User: An arginine on a helix of this Actinomycetes serine acetyltransferase meets both CDR1 and CDR3 of my nanobody.

Target: MSTSGPGADLSFRQLVFSDMARQRTDAKPTWLHVLARCFTLPGLVASVIVRAQQCLFRSGYVRAASILRNVGVTVVGADVSPGAQFGPSLYLAHPVGLVIGAGARIGSDVTFAGGVTIGSRHPDGRGPVEYATIGDGTILSAHAVVLGGITIGQHVLVAANSVVLSDVPDFAIVGGAPARQIGTREAPT

Starting nanobody: QVQLQESGGGLVQPGGSLRLSCAASGFTFRTLRMSWVRQAPGEGREWVSYIYDVIDYKYYADSVKGRFTIARDNVKNTLYLLMDSLKSDDTAVYYCARLVYDDDPETPGIPRIVWGQGTQVTVSS

Predicted starting complex, target first:
Amino acid sequence: MSTSGPGADLSFRQLVFSDMARQRTDAKPTWLHVLARCFTLPGLVASVIVRAQQCLFRSGYVRAASILRNVGVTVVGADVSPGAQFGPSLYLAHPVGLVIGAGARIGSDVTFAGGVTIGSRHPDGRGPVEYATIGDGTILSAHAVVLGGITIGQHVLVAANSVVLSDVPDFAIVGGAPARQIGTREAPT
Amino acid sequence: QVQLQESGGGLVQPGGSLRLSCAASGFTFRTLRMSWVRQAPGEGREWVSYIYDVIDYKYYADSVKGRFTIARDNVKNTLYLLMDSLKSDDTAVYYCARLVYDDDPETPGIPRIVWGQGTQVTVSS
Repeated sequence: MSTSGPGADLSFRQLVFSDMARQRTDAKPTWLHVLARCFTLPGLVASVIVRAQQCLFRSGYVRAASILRNVGVTVVGADVSPGAQFGPSLYLAHPVGLVIGAGARIGSDVTFAGGVTIGSRHPDGRGPVEYATIGDGTILSAHAVVLGGITIGQHVLVAANSVVLSDVPDFAIVGGAPARQIGTREAPT
Repeated sequence: QVQLQESGGGLVQPGGSLRLSCAASGFTFRTLRMSWVRQAPGEGREWVSYIYDVIDYKYYADSVKGRFTIARDNVKNTLYLLMDSLKSDDTAVYYCARLVYDDDPETPGIPRIVWGQGTQVTVSS
């Protein structure tokens, strides 16, 4: 069980404030801004729970992190395992139906739409339990499913209802089940 | 619409120094991450450095740690990359990039990248 990874050198306040900034703030966030926006933004509620869980887990408070996992499931419908690591500026646009395995390594500025799964390839126990690494700025559209110890690059767009089983290069647009590259996001001219 | 213009590239000898600048102009959306990205001929793009002003965080790729410094000047709306101890491996086109968000209530927080046109850096003996 590794505590290193994306966001490991950032405090709870820094992580929450980076997530709050994704949620339409024009100024540096304060705890009052976070509180106020939690009344209307379920994705912010989900990200605060995930950040508390992440910080507790990396500090060795595994049982407390597991309690927060259950709070996340009950309150917002998001199931994020202890041990999953997320870089700053996380955006849970629609947290309902999110399922994230313990080994997942999620970069910065990643966006999750509803119903996204990051899981292992072998849930029946017949192979290694491995989870994906997701590069910075990648967008996981509604009901995308990412399985196994693959690498999804930076600034990828995973189309809705896609099943990603293989590595994805930076800036790719992938779709389908199994997913294949169907385009490329805008590159520098 | 945000427009980004890089400058400060050129030809230098190994061990030399350059300062790249990226001036932003036009209507500005919220910007959380400001970045330098480079692309050498025949290679993919490499994220060299970026800054998150909101949380006072700077990132450097392992290939440039200790040699490059990212800085910003909010008064001039300008991002800088100070490059020291340049090597031939640093030869590339350097782009500035900003991760921006619309204030659209229907799609808040969905990022898009605004790119500059790039400035050539050539390190040659």

Expert: That is target R22; numbering is sequential along each chain, not by antibody convention. Every structure and outcome here is computed, not measured.

User: I only have budget for variants that improve binding. Does D56→E qualify?

Expert: It doesn't; predicted binding is flat. This CDR2 position loses its salt bridge to target K28 at no evident cost. The starting design remains the incumbent.

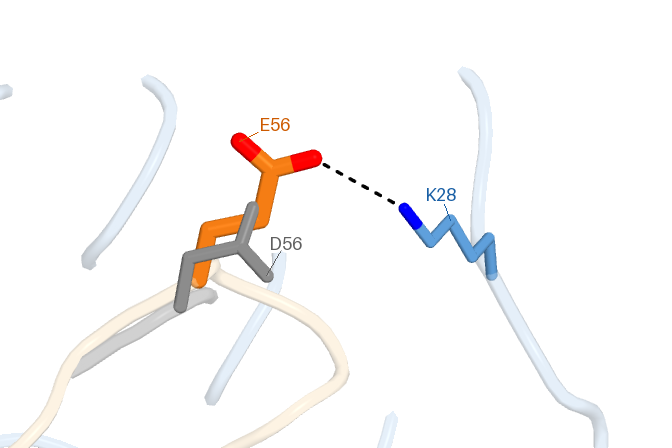
D56→E beside target K28, with the old side chain gray, the new orange and target residues blue. Each close-up shows one of several predicted models, with close polar atoms joined by dashes; some don't hold up in repeat predictions, and the text doesn't count them.

User: Do Y52→N, Y101→A and G109→R give the target a stronger partner?

Expert: No, a weaker one is predicted. Binder 52 gives up packing and hydrogen bonds with target S108 and D109, and 101 releases target R22. The new arginine finds contacts, but the pose shifts, and no single substitution can be blamed.

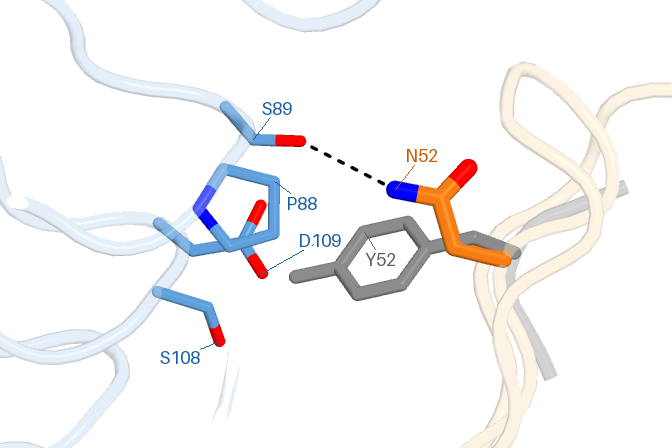
Y52→N with target P88, S89, S108 and D109.

User: Does the D56→Y variant bind less or more avidly?

Expert: Less avidly, in the prediction. The bridge to target K28 goes, and binder V54 leaves target A21. Glutamate loses that bridge harmlessly, so tyrosine's bulk or lack of charge may be responsible.

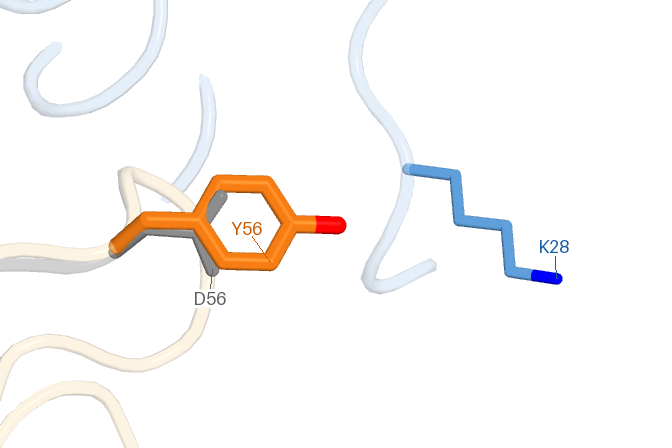
D56→Y beside target K28.

User: Evaluate the effect of D53→S, D103→F and P105→Q on affinity.

Expert: No discernible effect on computed affinity. In CDR3, position 103 trades a backbone hydrogen bond to target R24 for packing against T25. Neither other new residue makes lasting contact.

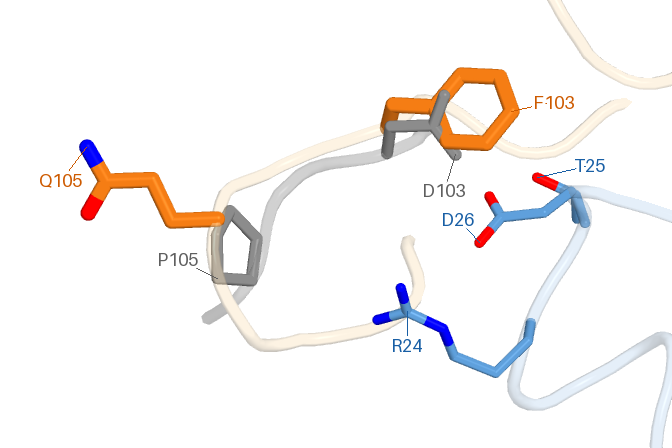
D103→F and P105→Q with target R24, T25 and D26.

User: Do R30→Y, D103→P and P105→D merit my budget?

Expert: They do; predicted binding goes up, making this the incumbent. In CDR1, where arginine only grazes the target, tyrosine lies against target R24, T25 and D26, hydrogen-bonding to D26. Proline keeps the backbone bond to target R24, which the aspartate brushes. The ring plausibly helps, though it isn't tested alone.

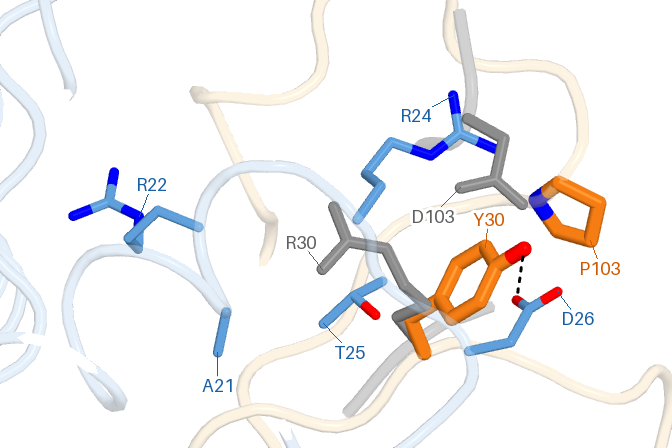
R30→Y and D103→P with target R24, T25 and D26.

User: Does Y101→L make a stronger partner than that incumbent?

Expert: Yes, a stronger one is predicted, and it is carried forward. Leucine drops tyrosine's hydrogen bonds to target R22 but still rests against R22 and R24, perhaps fitting their aliphatic stems better.

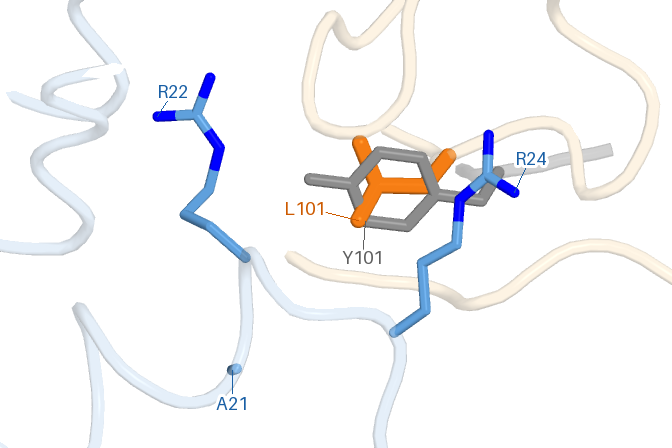
Y101→L with target A21, R22 and R24.

User: With R33→N, P111→S and I113→Q, is binding less or more avid?

Expert: Far less avid, as modelled. Binder 33 exchanges salt bridges to target D109 and D136 for a hydrogen bond to D109, while 111 and 113 loosen on target R22 and H155. Lost charge pairing and lost packing may both contribute.

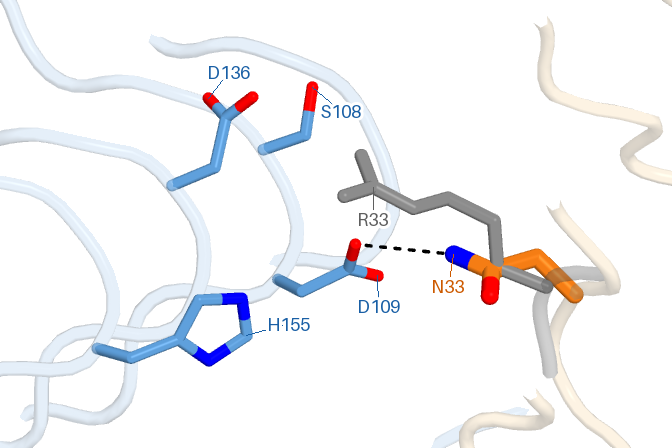
R33→N with target D109 and D136.

User: Evaluate I113→L.

Expert: Predicted affinity shows no discernible change, so the incumbent stays. Leucine keeps target H155 and reaches F171, while binder V54 loses target A21.

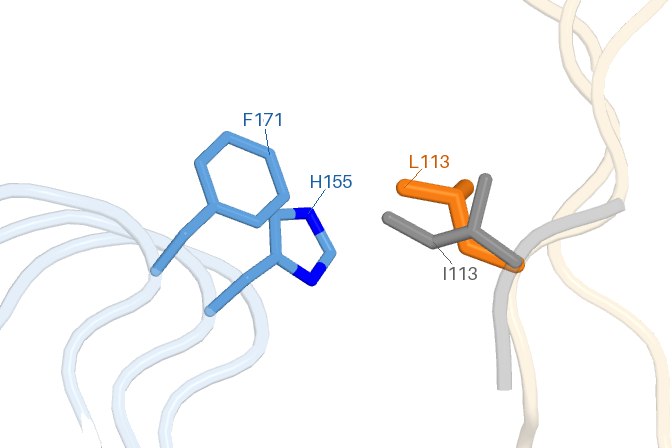
I113→L with target H155 and F171.

User: Is a variant with D53→A, P111→A and I113→L worth funding?

Expert: It is; predicted binding rises, and it becomes the incumbent. Leucine again reaches target F171, and binder G109 gains a backbone bond to target Y91. Since leucine alone is neutral, the alanines seem to matter, although their own scant contacts don't explain why.

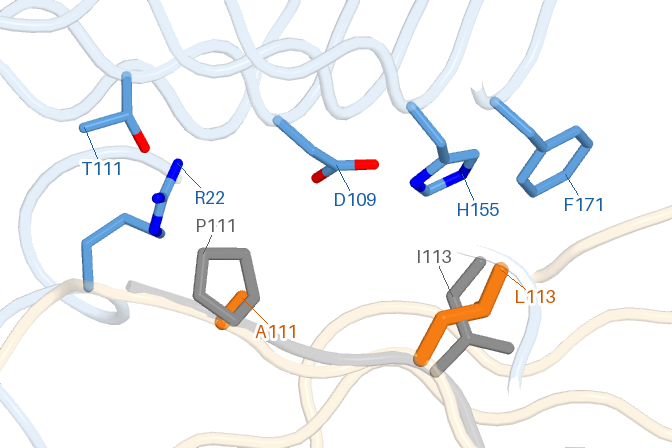
I113→L and P111→A with target R22, H155 and F171.

User: Would Y30→R, L101→Y and A111→D make a stronger partner?

Expert: No, a far weaker one is expected. The aspartate forms salt bridges with target R22 and R24, but the ring's packing at binder 30 disappears, as do backbone bonds from binder P103 and D105 to target R24. Added charge pairs apparently cannot compensate.

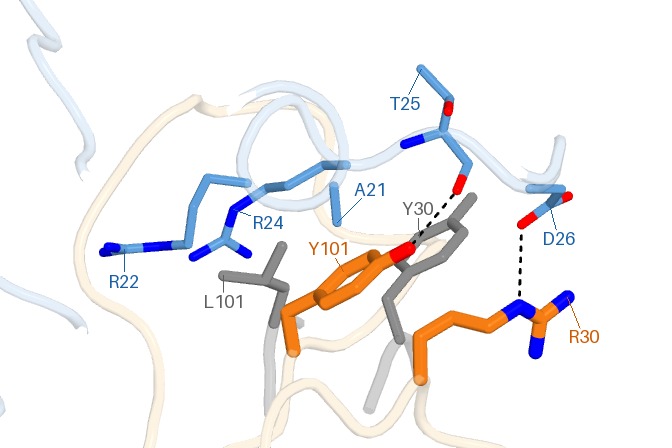
Y30→R and L101→Y with target R22, R24, T25 and D26.

User: Less or more avid with Y52→R, L101→A and P108→N?

Expert: Far less avid, by prediction. The replaced residues sit against target P88, D109, R22 and R24. The variant cannot be placed reliably, so there are no new contacts to interpret.

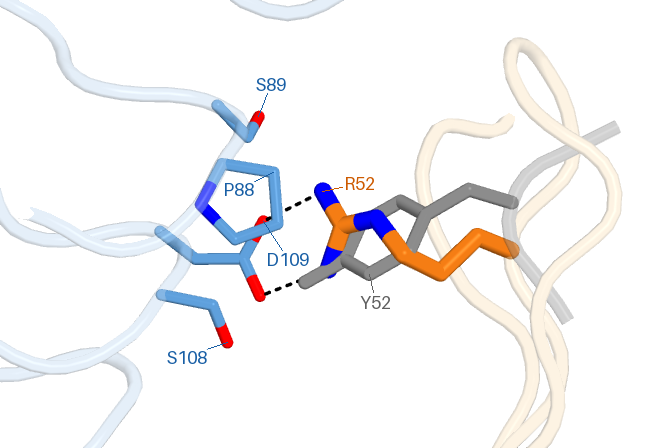
Y52→R with target P88, S89, S108 and D109.

User: How do Y30→R, T107→D and G109→A affect affinity?

Expert: Computed affinity decreases sharply. The aspartate hydrogen-bonds to target Y91, but binder 30, L101 and P103 all lose contacts with target R24, a likely cause.

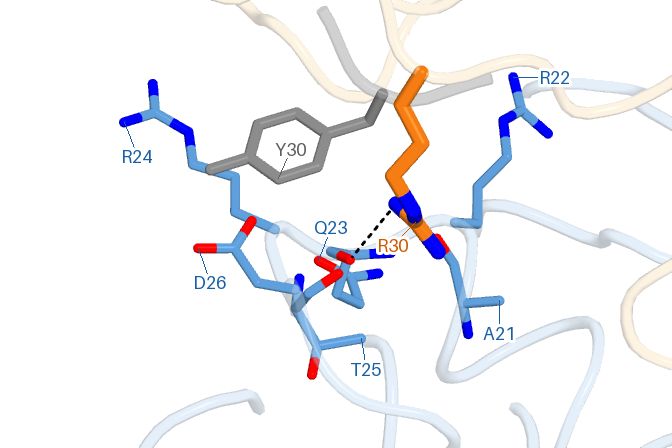
Y30→R with target A21, R24, T25 and D26.

User: Do Y30→R, L101→Y and A111→N qualify for my budget?

Expert: They don't; predicted binding falls steeply. Arginine pairs with target D26 and asparagine bonds to target R185, yet binder 30, 101 and P108 stop packing against target R24. Again, polar gains seem a poor exchange.

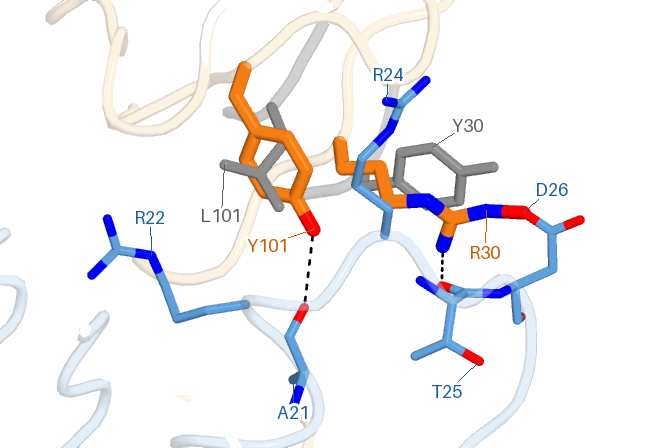
Y30→R and L101→Y with target A21, R22, R24 and D26.

User: Does the target get a stronger partner from I55→S, L101→I and P108→Q?

Expert: No, a much weaker one, as modelled. Binder 101 and 108 keep their packing, but serine at 55 scarcely reaches the patch isoleucine covers: target L10, Q14, F17 and S18. It is probably too small and polar, though contacts also slip elsewhere.

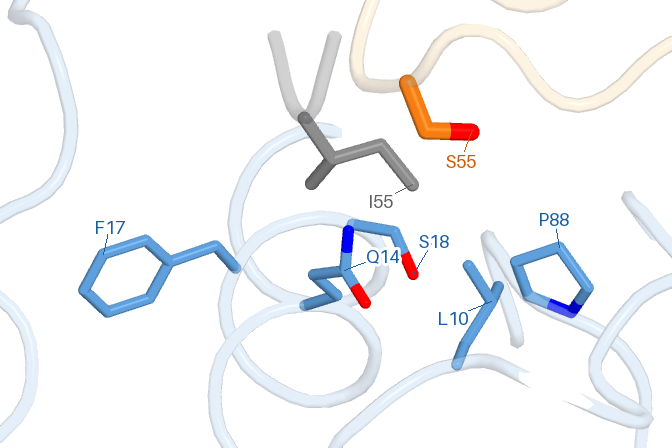
I55→S with target L10, Q14, F17 and S18.

User: Does a variant with V54→W, T107→L and L113→Q bind less or more avidly?

Expert: Less avidly, the prediction says. Tryptophan adds contact with target A27 and K28, but binder 107 loosens on target Y91, and 113 on target H155 and F171. Those losses may outweigh the gain.

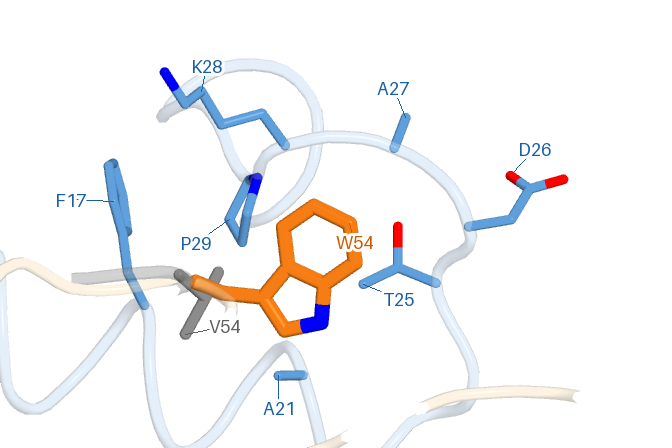
V54→W with target A21, A27, K28 and P29.

User: Which design is best overall?

Expert: The incumbent carrying R30→Y, D53→A, Y101→L, D103→P, P105→D, P111→A and I113→L. It is predicted to bind far better than the start, with a confidently modelled interface.

Final nanobody: QVQLQESGGGLVQPGGSLRLSCAASGFTFYTLRMSWVRQAPGEGREWVSYIYAVIDYKYYADSVKGRFTIARDNVKNTLYLLMDSLKSDDTAVYYCARLVLDPDDETPGIARLVWGQGTQVTVSS

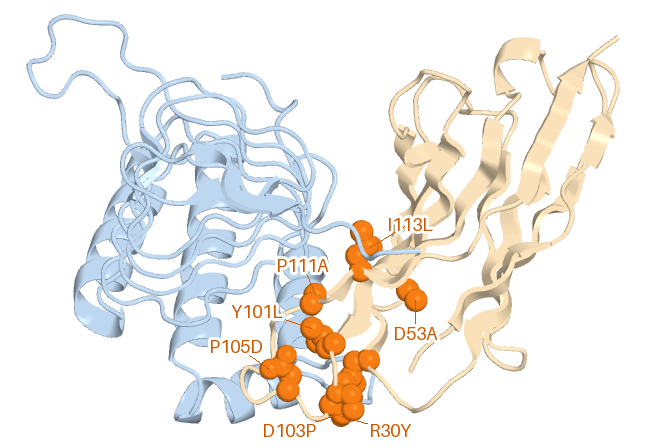
The final complex, target pale blue and binder pale orange, with side chains that differ from the start as orange spheres.

User: What does this target want from a binder?

Expert: The predictions favor packing along target R22 to D26, with an aromatic ring at binder 30, leucine at 101, and CDR3 backbone hydrogen bonds to target R22, R24 and Y91. They favor arginine at binder 33 facing target D109 and D136, tyrosine at 52 against target P88 and D109, and aliphatic side chains at 55, on the target helix, and 113, beside target H155 and F171.

They disfavor tyrosine at binder 56, polar replacements at 55 or 113, and salt bridges gained at the expense of packing around target R24. Most of these preferences are inferred from grouped substitutions, so individual contributions remain uncertain.